Redesigning an antibody Fv against a Spiroplasma NifU domain protein

The target is the NIF system FeS cluster assembly NifU C-terminal domain-containing protein from Spiroplasma.

Target sequence: MEIKELEQKVKDILDQLRVYVTQDGGDMEFVALKDRIVYIRLLGNCVGCGLTEITYKEGIESILFEEFPYDIDGVELIM

Starting Fv, with VH and VL each numbered sequentially: VH: EVTLKESGPALVKPTQTLTLTCTFSGFSLSNPAFRAGWIRQPPGKALEWLANIDGGDDKYYNPSLKNRLTISKDTSKNQVVLTMTNMDPVDTATYYCARIILDFFLVWGQGTMVTVSS VL: DIQMTQSPSSLSASVGDRVTITCLASEDIRIRLAWYQQKPGKAPKLLIYAASLLKSGVPSRFSGSGSGTDYTLTISSLQPEDFATYYCQQNYSLPWTFGGGTKVEIK

The predicted pose of the binder on its target:
Amino acid sequence: MEIKELEQKVKDILDQLRVYVTQDGGDMEFVALKDRIVYIRLLGNCVGCGLTEITYKEGIESILFEEFPYDIDGVELIM
Amino acid sequence: EVTLKESGPALVKPTQTLTLTCTFSGFSLSNPAFRAGWIRQPPGKALEWLANIDGGDDKYYNPSLKNRLTISKDTSKNQVVLTMTNMDPVDTATYYCARIILDFFLVWGQGTMVTVSS
Amino acid sequence: DIQMTQSPSSLSASVGDRVTITCLASEDIRIRLAWYQQKPGKAPKLLIYAASLLKSGVPSRFSGSGSGTDYTLTISSLQPEDFATYYCQQNYSLPWTFGGGTKVEIK
């Protein structure tokens, strides 16, 4: 898959998943796709909530692995 | 690929305690983001949520069954354990464990049928 | 506790039919709703989460919609492999609760 196409599809999925974060009083934004790693930032109430941040990261990562099993190697949080 | 398998007795007598084990493959229970739950389904009836456990060892129980349920994890065996006391014939059901992602059940075990009978 | 009222409890349909299943929550669940498919003797399988998001590998003939208290699962053209029981589940608040199920049978 072309990198620009993959990036747009990742952004679209992350926008759909924002509902889980914004309804809990936080927000999420796409930062970058680099070297098969998706970088995201969590904002608001979910920032600094250790287990909650890890749960969002792992949940998003699990979904992206199912959608892009051959193109994505992980998700990382950017502070 | 993450898979789950339930194990436990097929037959339990009334008043006995049921112990069920869910073994995870492809995901470590020592992961801080680990979350799992138990769900049951009586024959021909709807699904009922029983309990959750997460990586921080926080535990949540269906209030209708809270005094009967205990959920725990054994990270060395990569297993989640459910204990249910004072079994009754109405507790006859298929019991499932499931991996929880973003508050929904992404991956289910095959289920184990438990019959409660004299 | 949030009660989920699912309707119909059963329906008979033919291959190619459009099937609609509804789920009513007793209070606003903010699209925190999943749909599961269960075939006889098998574990449930996730179809849809967040009311409308299709799980990877689920055919596009499945769709979910709704907001607030009213949610719908639609199968646009029923296929032989779609004869199963379908459950909604709210995941807005504990205890998580399921609808009573809708059995879709061959006519």

Every structure and outcome below is a computed prediction, and none has been checked by experiment.

The first design carries VH A33R, and predicted affinity falls sharply. In CDR-H1, Ala33 rests against target Ile54 and Glu58. An arginine might seem a good partner for that glutamate, but the variant has no reliable bound pose, perhaps because the long side chain does not fit. The starting Fv remains the template, the best design so far and the base for new mutations.

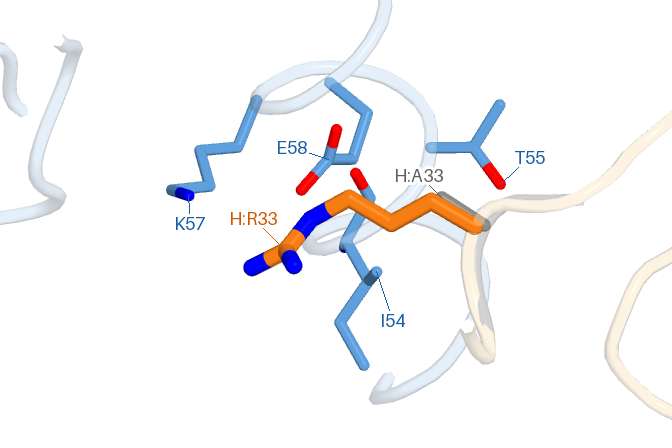
VH A33R overlaid on the template's pose near target Ile54 and Glu58, with the old side chain gray, the new one orange and target residues blue. Dashes in these pictures mark polar contacts in a single prediction; a bond that most other predictions lack is treated as absent in the text.

VL R30S/K55Q is a predicted loss. Arg30 in CDR-L1 only grazes target Val19, whereas Lys55 in CDR-L2 forms a salt bridge with target Glu66. Losing that charge pair is the likelier cause, though the mutations come together and the variant cannot be placed with confidence.

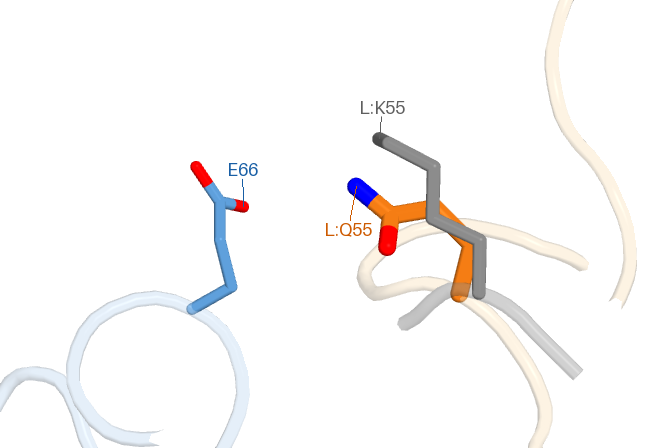
VL K55Q beside target Glu66.

VL S56I is predicted to be harmful. Ser56 in CDR-L2 lies against target Glu66 and hydrogen bonds to its backbone. No dependable pose emerges for isoleucine, but a branched, greasy side chain with no hydroxyl plausibly suits this acidic patch poorly.

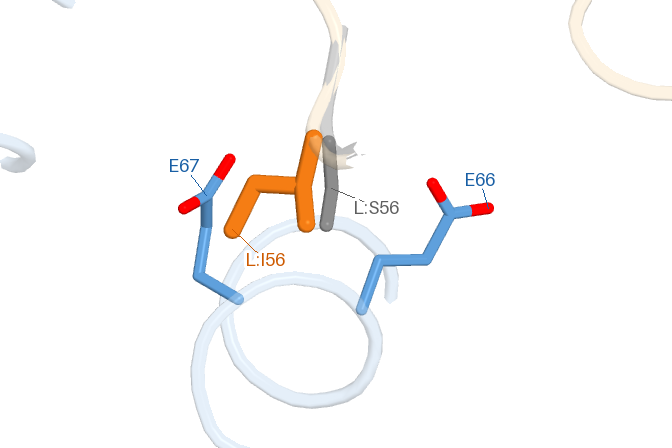
VL S56I overlaid on the template's pose near target Glu66 and Glu67.

With the framework mutation VL Y49H, predicted affinity rises. Tyr49 leans on target Ile63, while histidine contacts target Tyr20 and hydrogen bonds to it. The smaller ring seems to put a polar nitrogen where that tyrosine can use it. Elsewhere, VH Arg99 gains a salt bridge with target Glu58 and VL Ser56 reaches target Glu67, while VL Arg32 loses its hydrogen bond to the target's Val19 backbone. This design becomes the template.

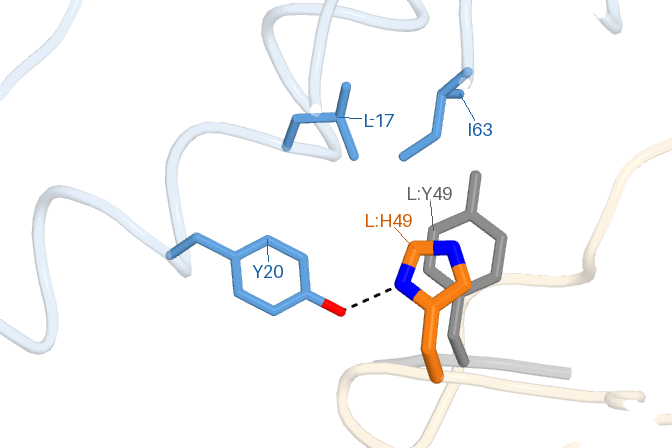
VL Y49H among target Leu17, Tyr20 and Ile63.

VL R30S/I31V is predicted to be neutral. In the current template, Arg30 hydrogen bonds to the backbone of target Gln23, and Ile31 sits against target Val19. The shorter replacements only brush those partners, which suggests that neither contact contributes much. The template is unchanged.

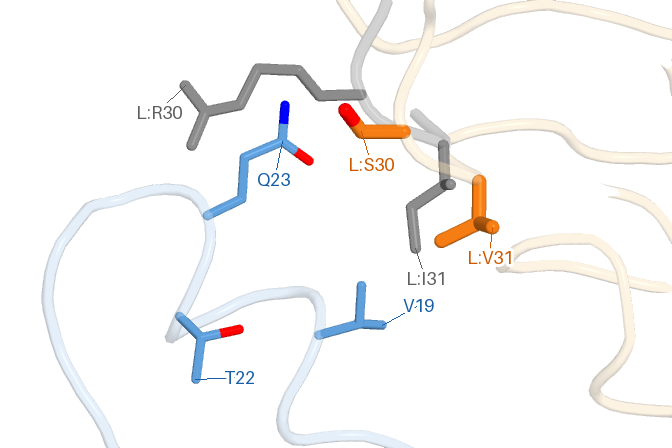
VL R30S/I31V near target Val19, Thr22 and Gln23.

Combining VH D58F with VL K55L/S56K brings a large predicted loss. Asp58 in CDR-H2 has no consistent target contact. Leucine cannot keep Lys55's salt bridge to target Glu66, and the new lysine replaces a serine that touches target Glu66 and hydrogen bonds to Glu67. Moving the positive charge along by one residue apparently does not compensate, but with three mutations and no trustworthy pose, the cause stays open.

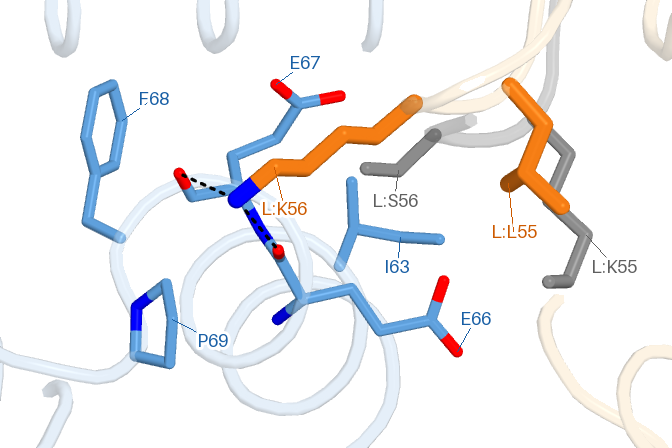
VL K55L/S56K near target Ile63, Glu66 and Glu67.

VL L53M leaves predicted affinity about where it was. Leu53 in CDR-L2 touches target Gln16, and the flexible methionine reaches Leu17 as well. VL Arg32 gains packing against target Tyr20, while VL Ser56 loses its packing against target Glu67. These small shifts may cancel, and the mutation is not kept.

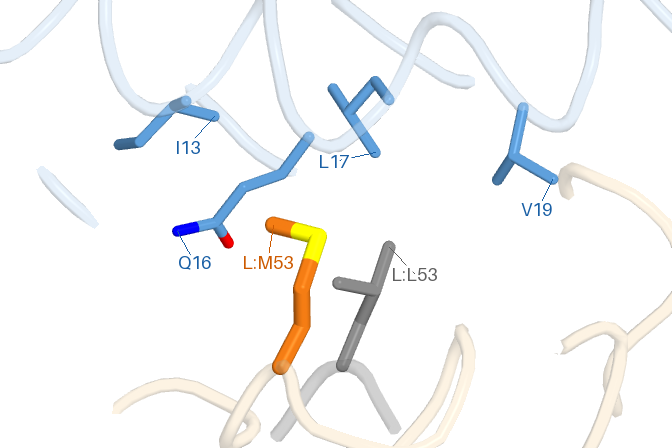
VL L53M beside target Ile13, Gln16 and Leu17.

On its own, VL R30S is predicted to be harmless, with no gain to carry forward. Arginine's hydrogen bond to the backbone of target Gln23 gives way to one between serine's own backbone and Gln23. The long, charged side chain looks dispensable, which casts more suspicion on K55Q in the earlier pair.

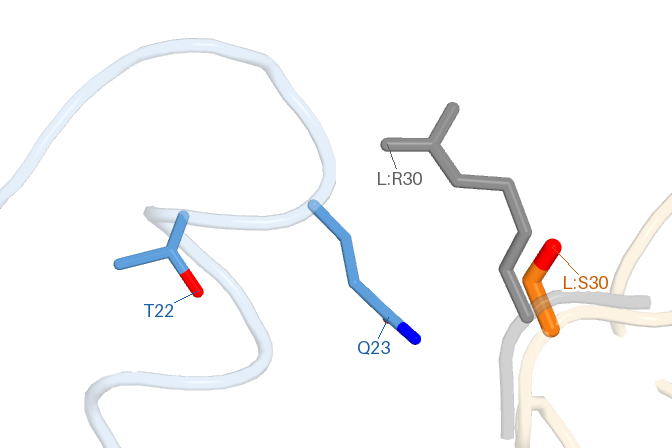
VL R30S beside target Thr22 and Gln23.

VH N31T with VL R30S/H49Y is far inferior by the score. Asn31 in CDR-H1 makes no lasting target contact, and R30S alone is neutral, so giving up His49's hydrogen bond to target Tyr20 is a reasonable explanation. The bound pose is uncertain, however, and N31T could contribute.

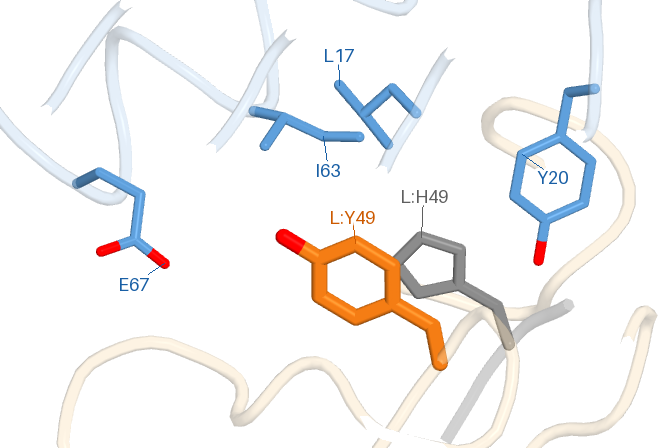
VL H49Y among target Leu17, Tyr20 and Ile63.

VL R30G/L53F is predicted to be beneficial. Glycine gives up Arg30's hydrogen bond and scarcely meets target Gln23. Where Leu53 touches only target Gln16, phenylalanine spans Ile13, Gln16, Leu17 and Ile63, although VL Ser56 stops packing against target Glu67. The broad ring probably helps by covering a largely hydrophobic patch between two target helices, but it is not tested apart from the glycine. Both mutations enter the template.

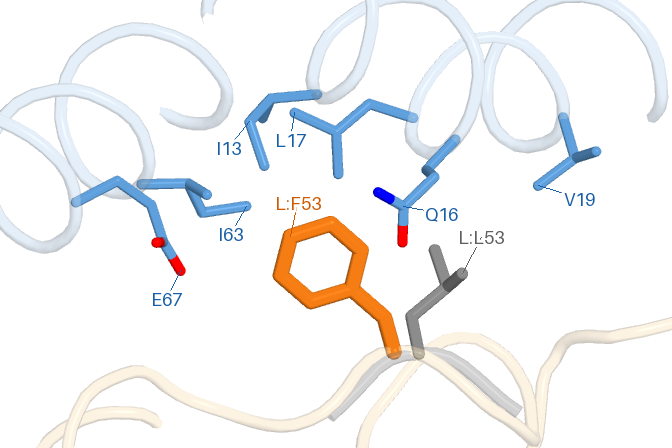
VL L53F among target Ile13, Gln16, Leu17 and Ile63.

Predicted affinity falls steeply with VL H49Y/F53L. Tyr49 contacts target Leu17 and Ile63 instead of bonding to Tyr20, and Leu53 retreats to target Gln16 alone. VL Arg32 gains a hydrogen bond to target Gln23, apparently too little to offset the lost polar contact and hydrophobic cover.

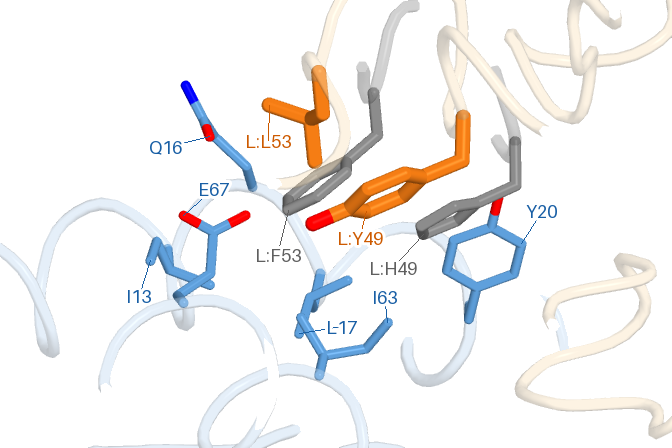
VL H49Y/F53L near target Gln16, Leu17, Tyr20 and Ile63.

VL G30S/H49Y/F53L is predicted to be strongly deleterious. Ser30 merely skims target Val19, Tyr49 rests on target Ile63, and Leu53 again reaches only target Gln16. In CDR-H3, VH Leu102 picks up target Leu17, and VH Phe104 trades target Tyr20 for Ile63. Neither the serine nor these adjustments seem able to replace what His49 and Phe53 supply.

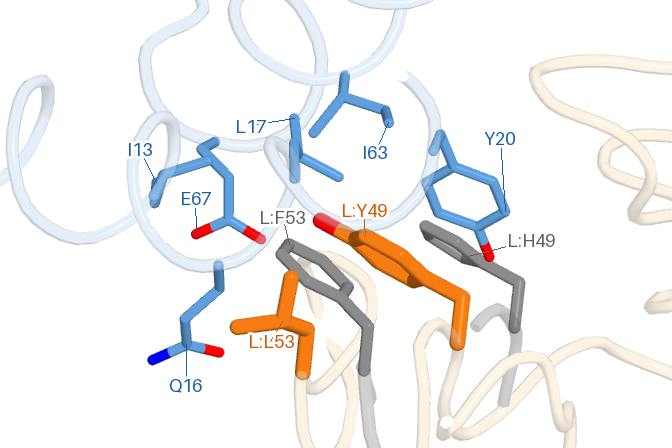
VL H49Y/F53L with target Ile13, Gln16, Tyr20 and Ile63.

VL H49W/S56R produces a large predicted loss. Tryptophan may be too big for the spot where histidine bonds to target Tyr20. Arginine offers a charge that complements target Glu66, but replaces a small serine bonded to that residue's backbone. Without a credible pose, crowding at either site is only a guess.

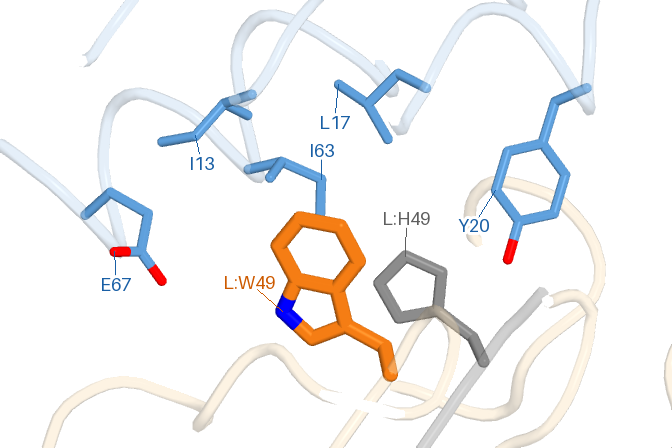
VL H49W among target Leu17, Tyr20 and Ile63.

VH D103F/L106N with VL S56A is a predicted gain. In CDR-H3, Asp103 has no stable target contact, whereas phenylalanine lies against target Tyr20 and Leu51. Leu106 hardly reaches target Glu66, but asparagine hydrogen bonds to it. Both swaps appear to match the local chemistry, with a ring against nonpolar surface and an amide beside an acid. VL Ala56 gives up serine's hydrogen bond yet nestles against target Glu66 and Glu67.

Nearby, VH Ile101, Leu102 and Phe104 gain contacts with target Ser62, Leu51 and Ile63, respectively. VH Phe27 loses contact with target Glu58, VH Arg99 loses its salt bridge to the same residue, and VH Ala33 leaves target Ile54. No single mutation can take the credit, and all three join the template.

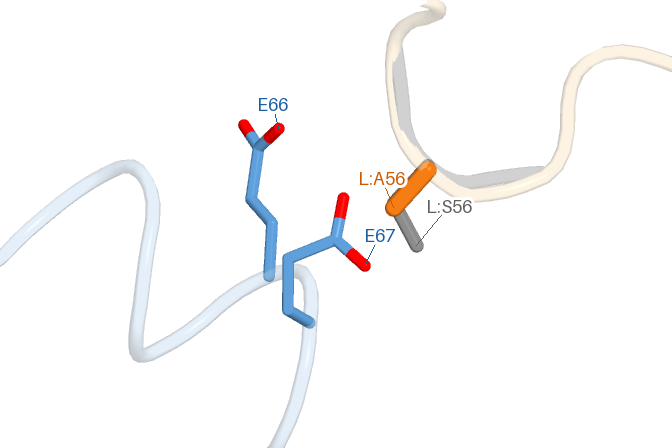
VL S56A beside target Glu66 and Glu67.

On this template, VL H49Y/F53L is predicted to be very harmful. Tyr49 touches target Leu17 in place of Tyr20, and Leu53 keeps only target Gln16. The losses spread: VH Phe104 leaves target Ile63, VL Ile31 leaves target Tyr20, and the backbone of VL Ile29 no longer bonds to target Gln23. Even with the remodelled CDR-H3, the interface appears to depend on the His49 and Phe53 pair.

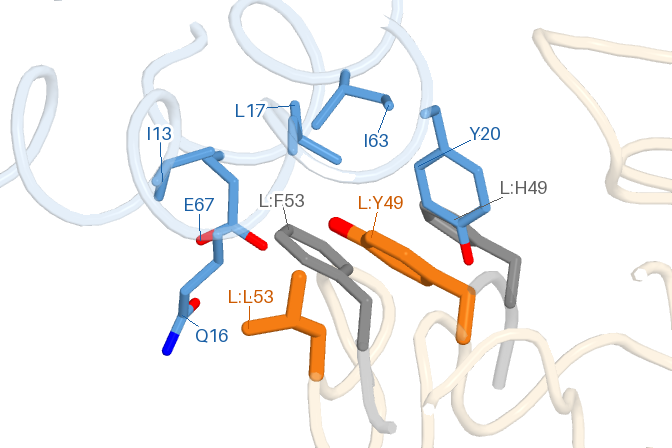
VL H49Y/F53L near target Gln16, Leu17, Tyr20 and Ile63.

The best design overall carries VH D103F/L106N and VL R30G/Y49H/L53F/S56A. It is far superior to the start by the score, and its interface is predicted with confidence.

Final sequence: VH: EVTLKESGPALVKPTQTLTLTCTFSGFSLSNPAFRAGWIRQPPGKALEWLANIDGGDDKYYNPSLKNRLTISKDTSKNQVVLTMTNMDPVDTATYYCARIILFFFNVWGQGTMVTVSS VL: DIQMTQSPSSLSASVGDRVTITCLASEDIGIRLAWYQQKPGKAPKLLIHAASFLKAGVPSRFSGSGSGTDYTLTISSLQPEDFATYYCQQNYSLPWTFGGGTKVEIK

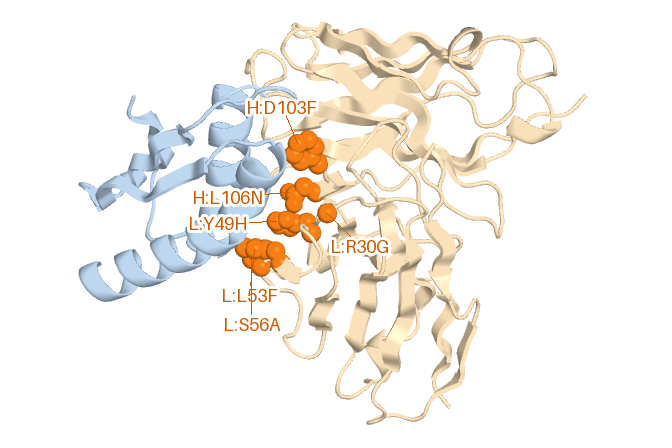
The final complex, with the target pale blue, the Fv pale orange and side chains that differ from the start as orange spheres.

The predictions favor a binder that surrounds target Tyr20 and covers the hydrophobic surface beside it. VL His49 and the backbone of VL Ala50 hydrogen bond to that tyrosine, while VL Arg32 bonds to its backbone and pairs with target Asp24. VH Leu102, Phe103 and Phe104 add large nonpolar side chains around Tyr20, and an aromatic ring at VL 53 bridges target Ile13, Leu17 and Ile63. Only histidine at VL 49 shows a predicted gain in isolation; the other retained mutations are supported as groups.

Around target Glu66 and Glu67, the favored arrangement is a positive lysine at VL 55, a hydrogen-bonding asparagine at VH 106 and a small residue at VL 56. VL 30 appears tolerant, accepting arginine, serine or glycine. The predictions argue against arginine in place of the small VH Ala33, isoleucine at VL 56, and a return to tyrosine and leucine at VL 49 and 53. Less directly, they also discourage tryptophan at VL 49, removing the charge at VL 55 and long basic side chains at VL 56.